Researcher: The target is human group IIE secretory phospholipase A2, an enzyme that hydrolyses phospholipids. The site is a mostly helical surface with neighbouring loops, and the binder is a nanobody.

Target: NLVQFGVMIEKMTGKSALQYNDYGCYCGIGGSHWPVDQTDWCCHAHDCCYGRLEKLGCEPKLEKYLFSVSERGIFCAGRTTCQRLTCECDKRAALCFRRNLGTYNRKYAHYPNKLCTGPTPPC

Starting nanobody: QLQLVESGGGLVQAGGSLRLSCTASGSTTNMGWFRQGPGKEREFVASINLLSDSTYYVDSVKGRFTISRDNAKNTLYLQMNSLKSEDTAVYYCAARPPDDRGNRFHWGKGTRVTVSS

The predicted pose of the binder on its target:
Amino acid sequence: NLVQFGVMIEKMTGKSALQYNDYGCYCGIGGSHWPVDQTDWCCHAHDCCYGRLEKLGCEPKLEKYLFSVSERGIFCAGRTTCQRLTCECDKRAALCFRRNLGTYNRKYAHYPNKLCTGPTPPC
Amino acid sequence: QLQLVESGGGLVQAGGSLRLSCTASGSTTNMGWFRQGPGKEREFVASINLLSDSTYYVDSVKGRFTISRDNAKNTLYLQMNSLKSEDTAVYYCAARPPDDRGNRFHWGKGTRVTVSS
């Protein structure tokens, strides 16, 4: 859930998880229109990942998983398949955030949804 | 519904100190402070992850501001020392809930800090 995901984000990026809440058009509640930058694309992909898990009967927003970080990467654990799959979605997003730190822009933090425009990319 | 109540703002001379407080009405995973100066965008100031105890600061306040928490009171503090005129802003408490069943990122109403020369 948001507890584990928040810790994962902070470990991988060195930024507070609060800086990824409501970023752009997809980092937060729902999402539509064109992502504003590469960090926002990470959130679009993360939303799509959660959507696939919901179709499998998982509740990714509520799944509590375990993970560890080492020099070899992020290792996901959990008692159930849904927990482990949720961890994998979060892992991909956290690594995506790290890859895109160079273009993170604080002007997109807490971005009003009304400023989002353009077509909605499919999953 | 999570509520955040800030206090501790006021008028202070440059070089002085203030301590801001924010009390949360429910469970949170991260709490922090943002600020908005006159004619500026809201910017991140400091935060603490309540699970890991990791703290984060924007570069401009490192060494001057200290974030801390009293878990028993569910209260977040920001100790602001060596205040400068550029620290003048409305300071907003912010929090991240433990799950996201459609809950949005939560903001307090803000507390004003004015630093005079």

How do they meet?

Modeller: Numbering each chain sequentially, the nanobody covers the target's hydrophobic L2, V3, V7 and L18 and hydrogen-bonds to its E10, S16 and N21. Every structure and outcome here comes from computation, with nothing measured in an assay.

Researcher: With the start as the reference, what does T29→I/P98→F do?

Modeller: Binder T29 rests on target V3, and P98 grazes the target's N-terminus. Predicted affinity falls sharply. No reliable pose emerges, so neither replacement can be singled out.

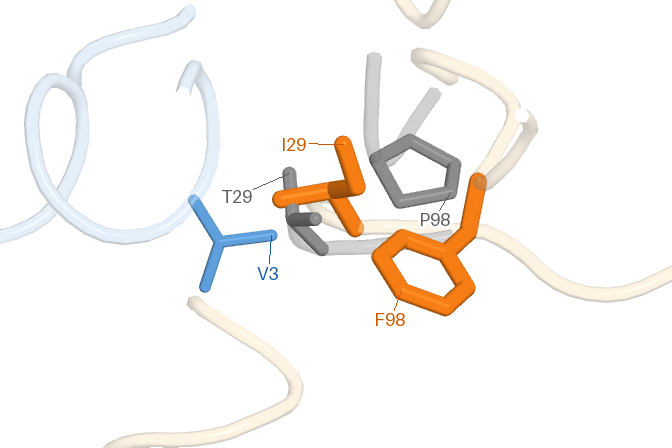
T29→I/P98→F near target V3, with old side chains gray, new ones orange and target residues blue. In every panel, a dashed line is a polar contact in that particular model; the discussion ignores those that don't recur across predictions.

Researcher: And R96→L alone?

Modeller: R96 lies against target L2, A17, L18 and N21, hydrogen-bonding to N21 and the L2 backbone. The predicted loss is large. The pose becomes uncertain, perhaps because this design depends on bonds that leucine cannot make.

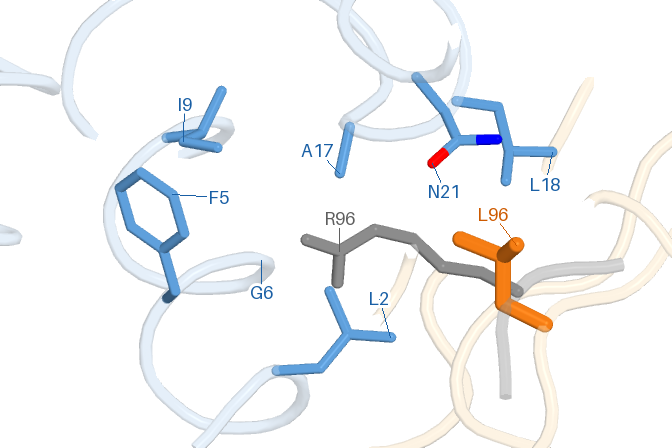
R96→L among target L2, A17, L18 and N21.

Researcher: What about T29→F/R101→S/G102→S?

Modeller: T29 touches target V3, R101 touches target L62, and G102 skims target I29. The design comes out far behind in the prediction, with no dependable structure to show why.

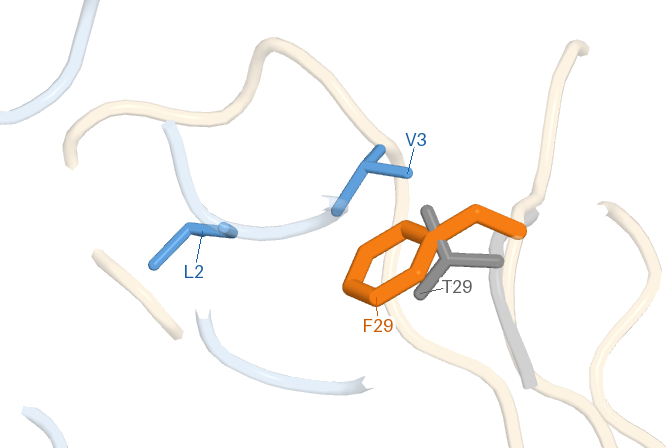
T29→F beside target L2 and V3.

Researcher: How does S52→T fare?

Modeller: S52 has no lasting target contact. The variant is expected to be a stronger binder and becomes the reference. T52 reaches target V7, and its added methyl probably suits that hydrophobic side chain. The gain comes even though binder L51 loses its packing on target V3, and binder R96 lets go of target L2.

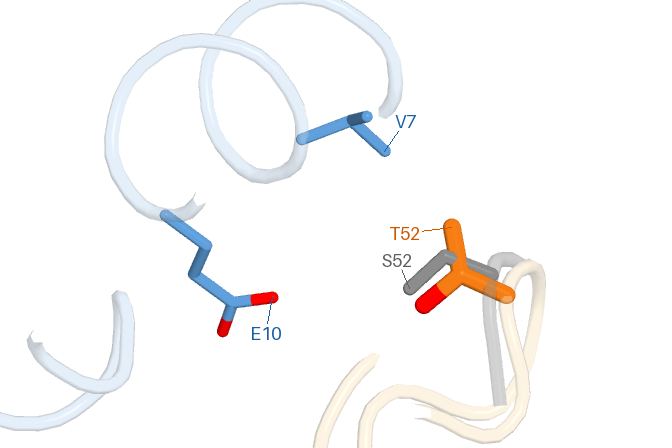
S52→T near target V7 and E10.

Researcher: With T52 carried forward, what of P98→M/F105→H?

Modeller: P98 brushes the target's N-terminus, while F105 sits against target L18, N21 and H110. Computed binding goes down. M98 stays peripheral and H105 only grazes target D22, so lost phenylalanine packing is a plausible cause, though it is not isolated.

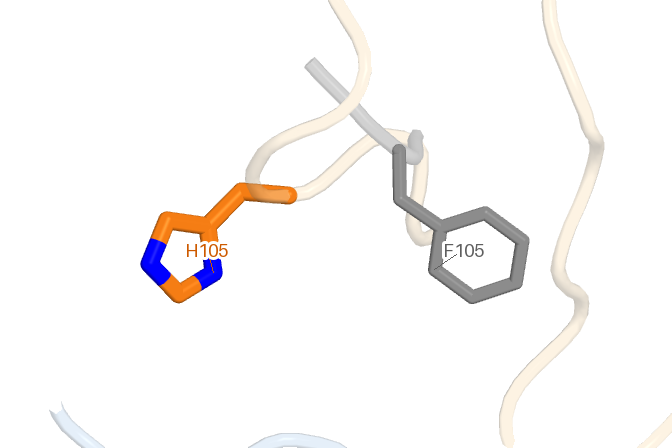
F105→H, with the old binder overlaid on the new pose and no target residue near enough to draw.

Researcher: And Y56→K/R96→V/N103→F?

Modeller: Y56 covers target E10, G14, K15 and S16. R96 touches target A17 and bonds to target N21, and N103 skims target I29. Predicted affinity falls steeply. No trustworthy pose remains, possibly because two well-connected side chains go at once.

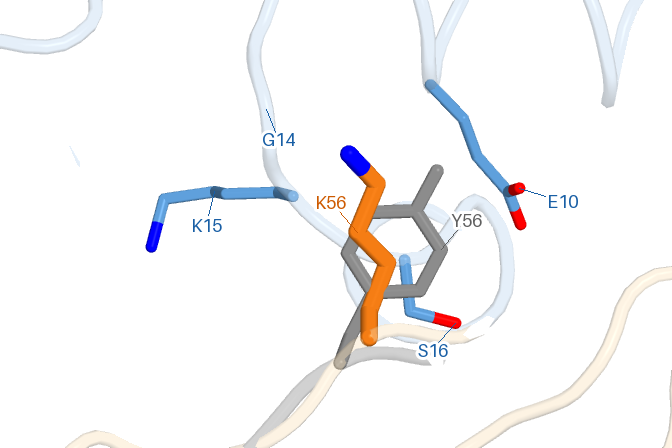
Y56→K facing target E10, G14, K15 and S16.

Researcher: What happens with Y56→N/N103→R?

Modeller: Y56 spans that same patch, and N103 is at the edge of target I29. This is a large predicted loss. N56 retains only target S16, and R103 finds no steady partner. Asparagine seems too small to cover the surface the ring does, although R103 may contribute.

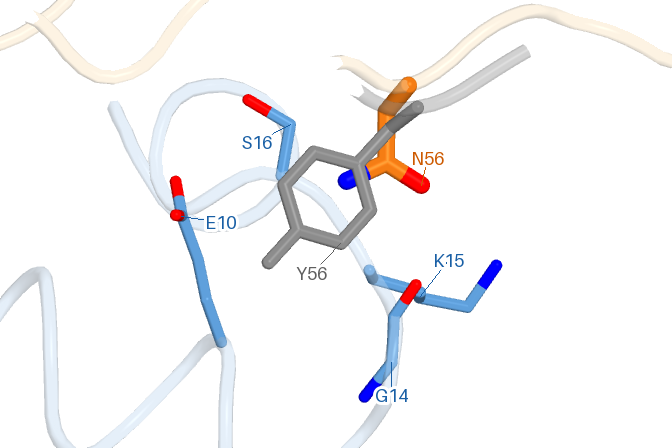
Y56→N beside target E10, G14, K15 and S16.

Researcher: What does P98→W/D99→Y give?

Modeller: Both old residues lightly touch the target around L2. Computed binding goes down a long way. W98 reaches target L2, F5, G6, I9 and A17, and Y99 hydrogen-bonds to target H46 and D47. But the pose shifts, parting binder F34 from target L18 and binder E41 from target K107. The new contacts apparently fail to repay that displacement.

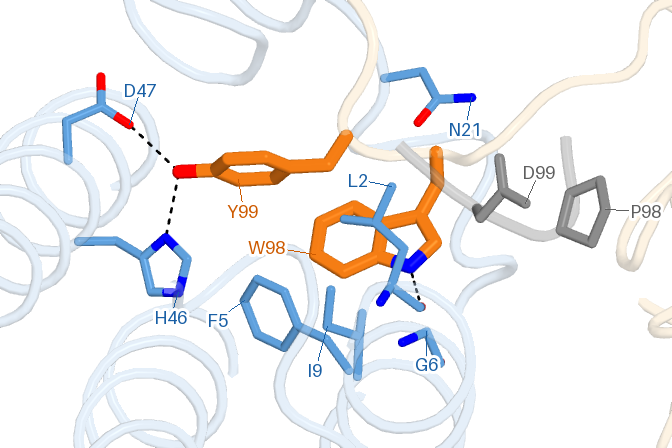
P98→W/D99→Y near target L2, F5, H46 and D47, with the old binder overlaid on the new pose.

Researcher: And P97→Y?

Modeller: P97 just reaches target L2. Predicted affinity is about unchanged, and the reference stays. Y97 makes no stable contact, while gains and losses elsewhere appear to cancel.

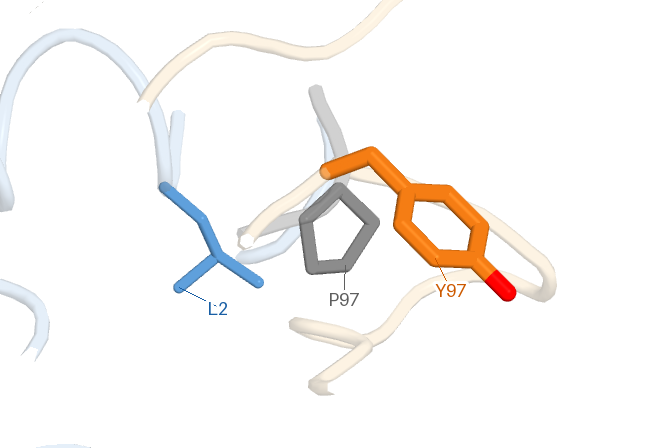
P97→Y near target L2.

Researcher: How about Y56→D/R104→N/F105→S?

Modeller: Y56 covers the patch around target E10, R104 leans on target I29, and F105 meets target L18, N21 and H110. This is expected to be a much weaker binder. Its placement is unresolved, but removing both rings and putting an acid near target E10 could each hurt.

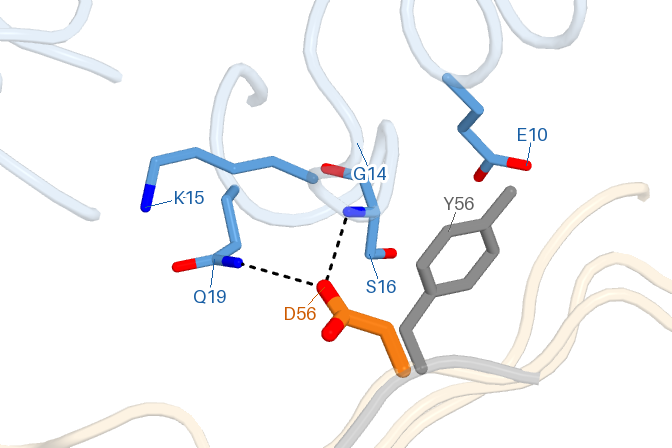
Y56→D near target E10, K15, S16 and Q19.

Researcher: What comes of P97→W/G102→W?

Modeller: P97 grazes target L2, and G102 grazes target I29. The design comes out level in the prediction and is not kept. Both tryptophans remain just as marginal, suggesting that their bulk adds little to the interface.

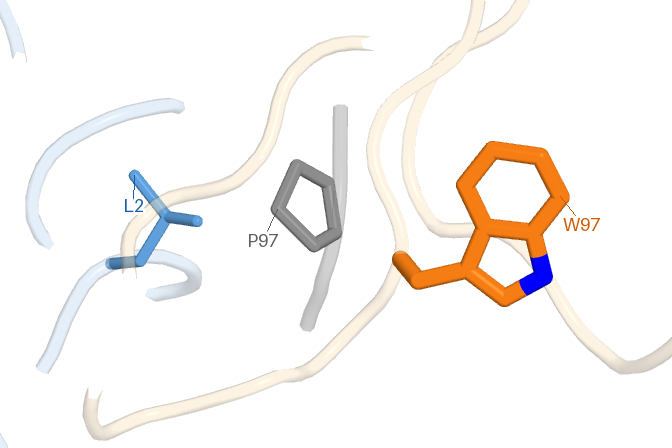
P97→W beside target L2.

Researcher: And R96→H/D100→M?

Modeller: R96 contacts target A17 and N21, and D100 lies against target L2 and K61. Predicted affinity falls sharply. H96 keeps the hydrogen bond to target N21 and touches target L18, while M100 meets target L2 and V3. These contacts do not explain so large a drop.

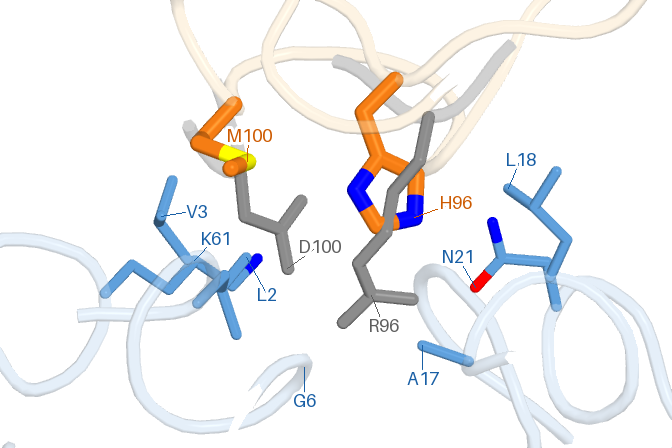
R96→H/D100→M among target L2, V3, L18, N21 and K61.

Researcher: What does G102→I do by itself?

Modeller: G102 has only a glancing contact with target I29. The result is a predicted loss. I102 settles onto that residue, but binder F34 and F105 both lose target H110. The local packing may come at the expense of the fit elsewhere.

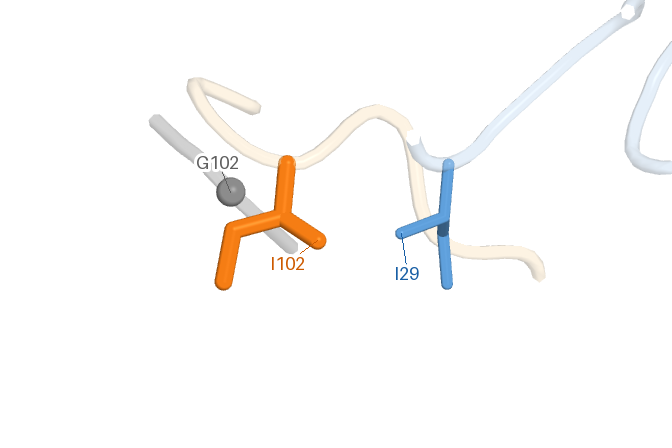
G102→I next to target I29.

Researcher: And T52→Y/A95→V/P97→M?

Modeller: T52 rests on target V7, while A95 and P97 brush target L18 and L2 respectively. Computed binding goes down heavily. No pose is credible. Tyrosine may be too big where threonine fits, but this round cannot separate the replacements.

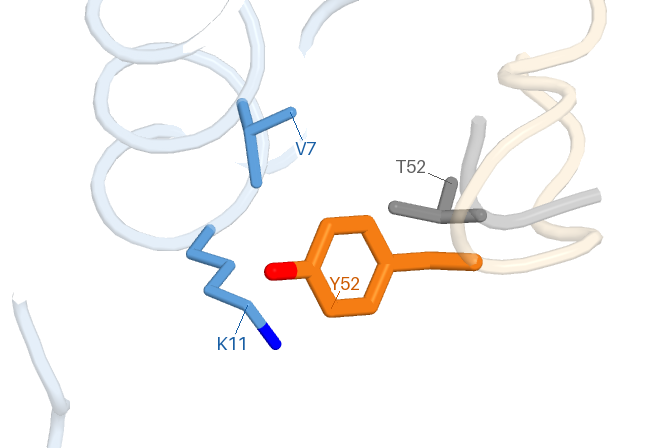
T52→Y near target V7 and K11.

Researcher: How does T29→F/R96→L/R104→K fare?

Modeller: T29 touches target V3, R96 holds target A17 and N21, and R104 touches target I29. The design comes out slightly ahead in the prediction and becomes the reference. F29 covers target L2 and V3, L96 meets target L2 and L18, and K104 keeps target I29.

Hydrophobic packing around target L2 may make up for arginine's lost hydrogen bond. Since R96→L alone is a large predicted loss in the starting design, its effect seems to depend on its company, here F29, K104 and the earlier T52.

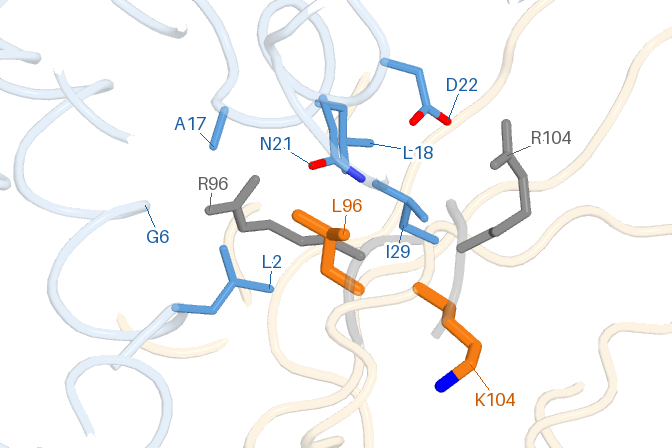
R96→L/R104→K among target L2, L18, N21, D22 and I29.

Researcher: On that reference, what about P98→L/F105→K?

Modeller: P98 skims target N1 and V3, and F105 sits against target L18, N21 and H110. Predicted affinity rises, and both replacements are kept. L98 hardly touches target V3. K105 lies along target L18, N21 and D22 and hydrogen-bonds to the backbones of L18 and N21. Lysine plausibly offers a chain for packing and a positive tip near an acid, though its share of the gain is not isolated.

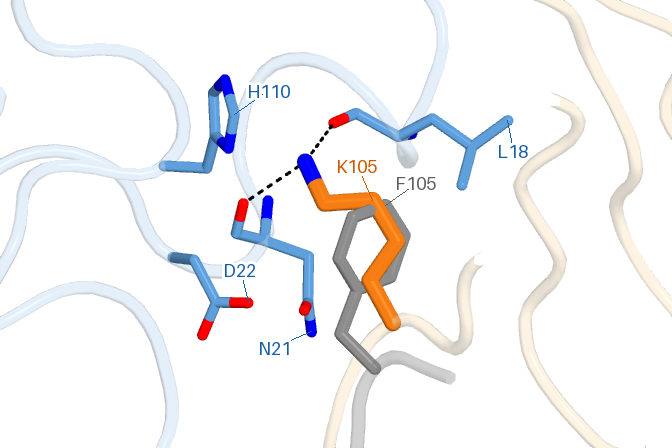
F105→K beside target L18, N21, D22 and H110.

Researcher: And L50→V/R101→S?

Modeller: Neither old residue has a steady target contact in the reference. Computed binding holds about level, so neither replacement is carried forward. V50 still has no partner and S101 only brushes target L2, K61 and L62, which fits a minor role for both.

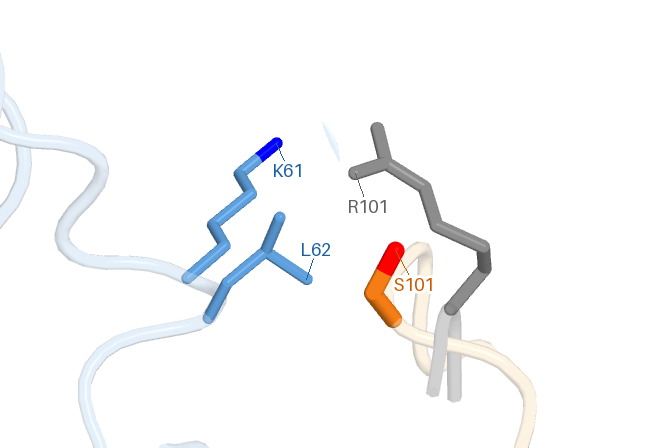
R101→S near target K61 and L62.

Researcher: What does L96→I/N103→Y bring?

Modeller: L96 rests on target A17, L18 and N21, and N103 now rests on target I29. Predicted affinity barely moves, and the reference stands. I96 keeps the same partners. Y103 spreads over target L2, N21, C27, G28 and I29 and makes a backbone hydrogen bond to N21. However, binder K105 loses its backbone-mediated bonds with that residue and binder K104 leaves target I29, perhaps offsetting the additions.

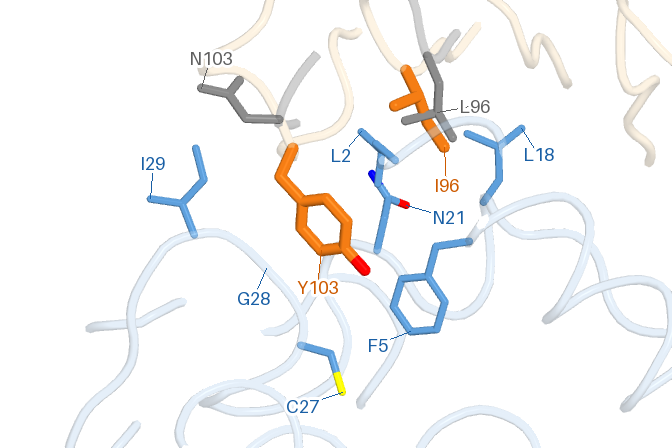
L96→I/N103→Y among target L2, L18, N21, C27, G28 and I29.

Researcher: And L51→I/N103→G?

Modeller: L51 grazes target V3, and N103 leans on target I29. There is a slight predicted gain, making this the reference. I51 sits more fully on target V3, and the G103 backbone hydrogen-bonds to target N21. Isoleucine's branching or glycine's flexibility could be responsible, or both.

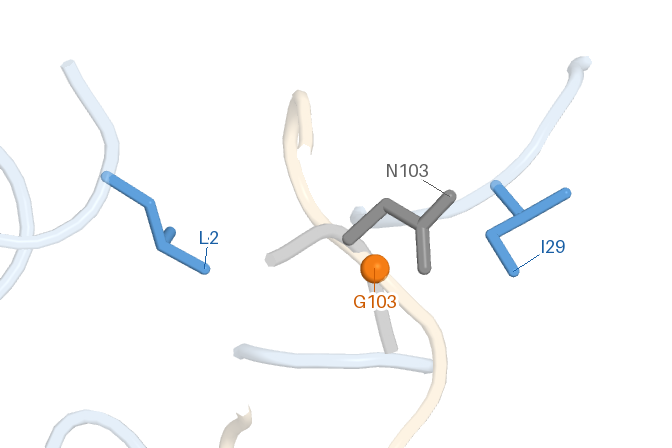
N103→G near target L2 and I29.

Researcher: Which design is best overall?

Modeller: That one, carrying T29→F/L51→I/S52→T/R96→L/P98→L/N103→G/R104→K/F105→K. It is expected to be a much stronger binder than the start, and its interface is confidently modelled.

Final nanobody: QLQLVESGGGLVQAGGSLRLSCTASGSTFNMGWFRQGPGKEREFVASINLITDSTYYVDSVKGRFTISRDNAKNTLYLQMNSLKSEDTAVYYCAALPLDDRGGKKHWGKGTRVTVSS

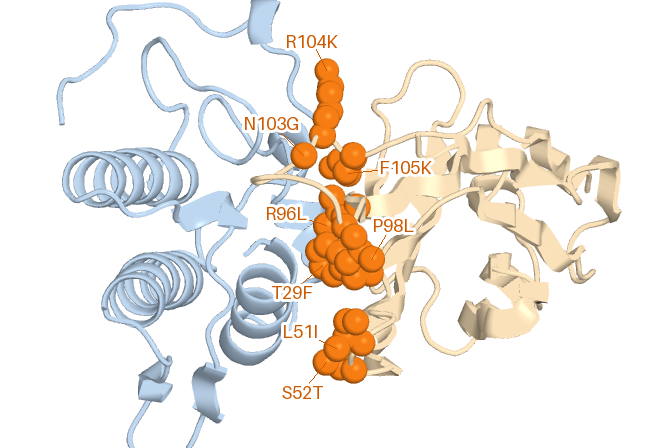
The whole final complex, with the target pale blue, the binder pale orange and side chains that differ from the start as orange spheres.

Researcher: So what does this target want from a binder?

Modeller: The predictions favor hydrophobic contact with the target's L2, V3 and V7, supplied by binder F29, I51 and the small, branched T52. Only T52 has its benefit shown in isolation. Around target L18, N21 and D22, they favor a side chain that both packs and donates hydrogen bonds, like binder K105, with the G103 backbone bonding nearby. Leucine or isoleucine suits binder position 96, but only the later designs support that choice.

They also favor keeping the broad ring of binder Y56 over target E10 and G14 to S16. Binder N30 and N49 bond to target E10, binder S47 to target S16, and binder E43 pairs with target R106, while the binder's aromatic F34, F44 and W107 add packing. These persist from the start, though no round tests them.

The predictions disfavor designs that trade binder Y56 for a charged or small polar residue, put a short polar side chain at binder 105, or add bulk at binder 98 and 99 that shifts the pose. Extra contacts are no guarantee of a predicted gain when they displace existing ones.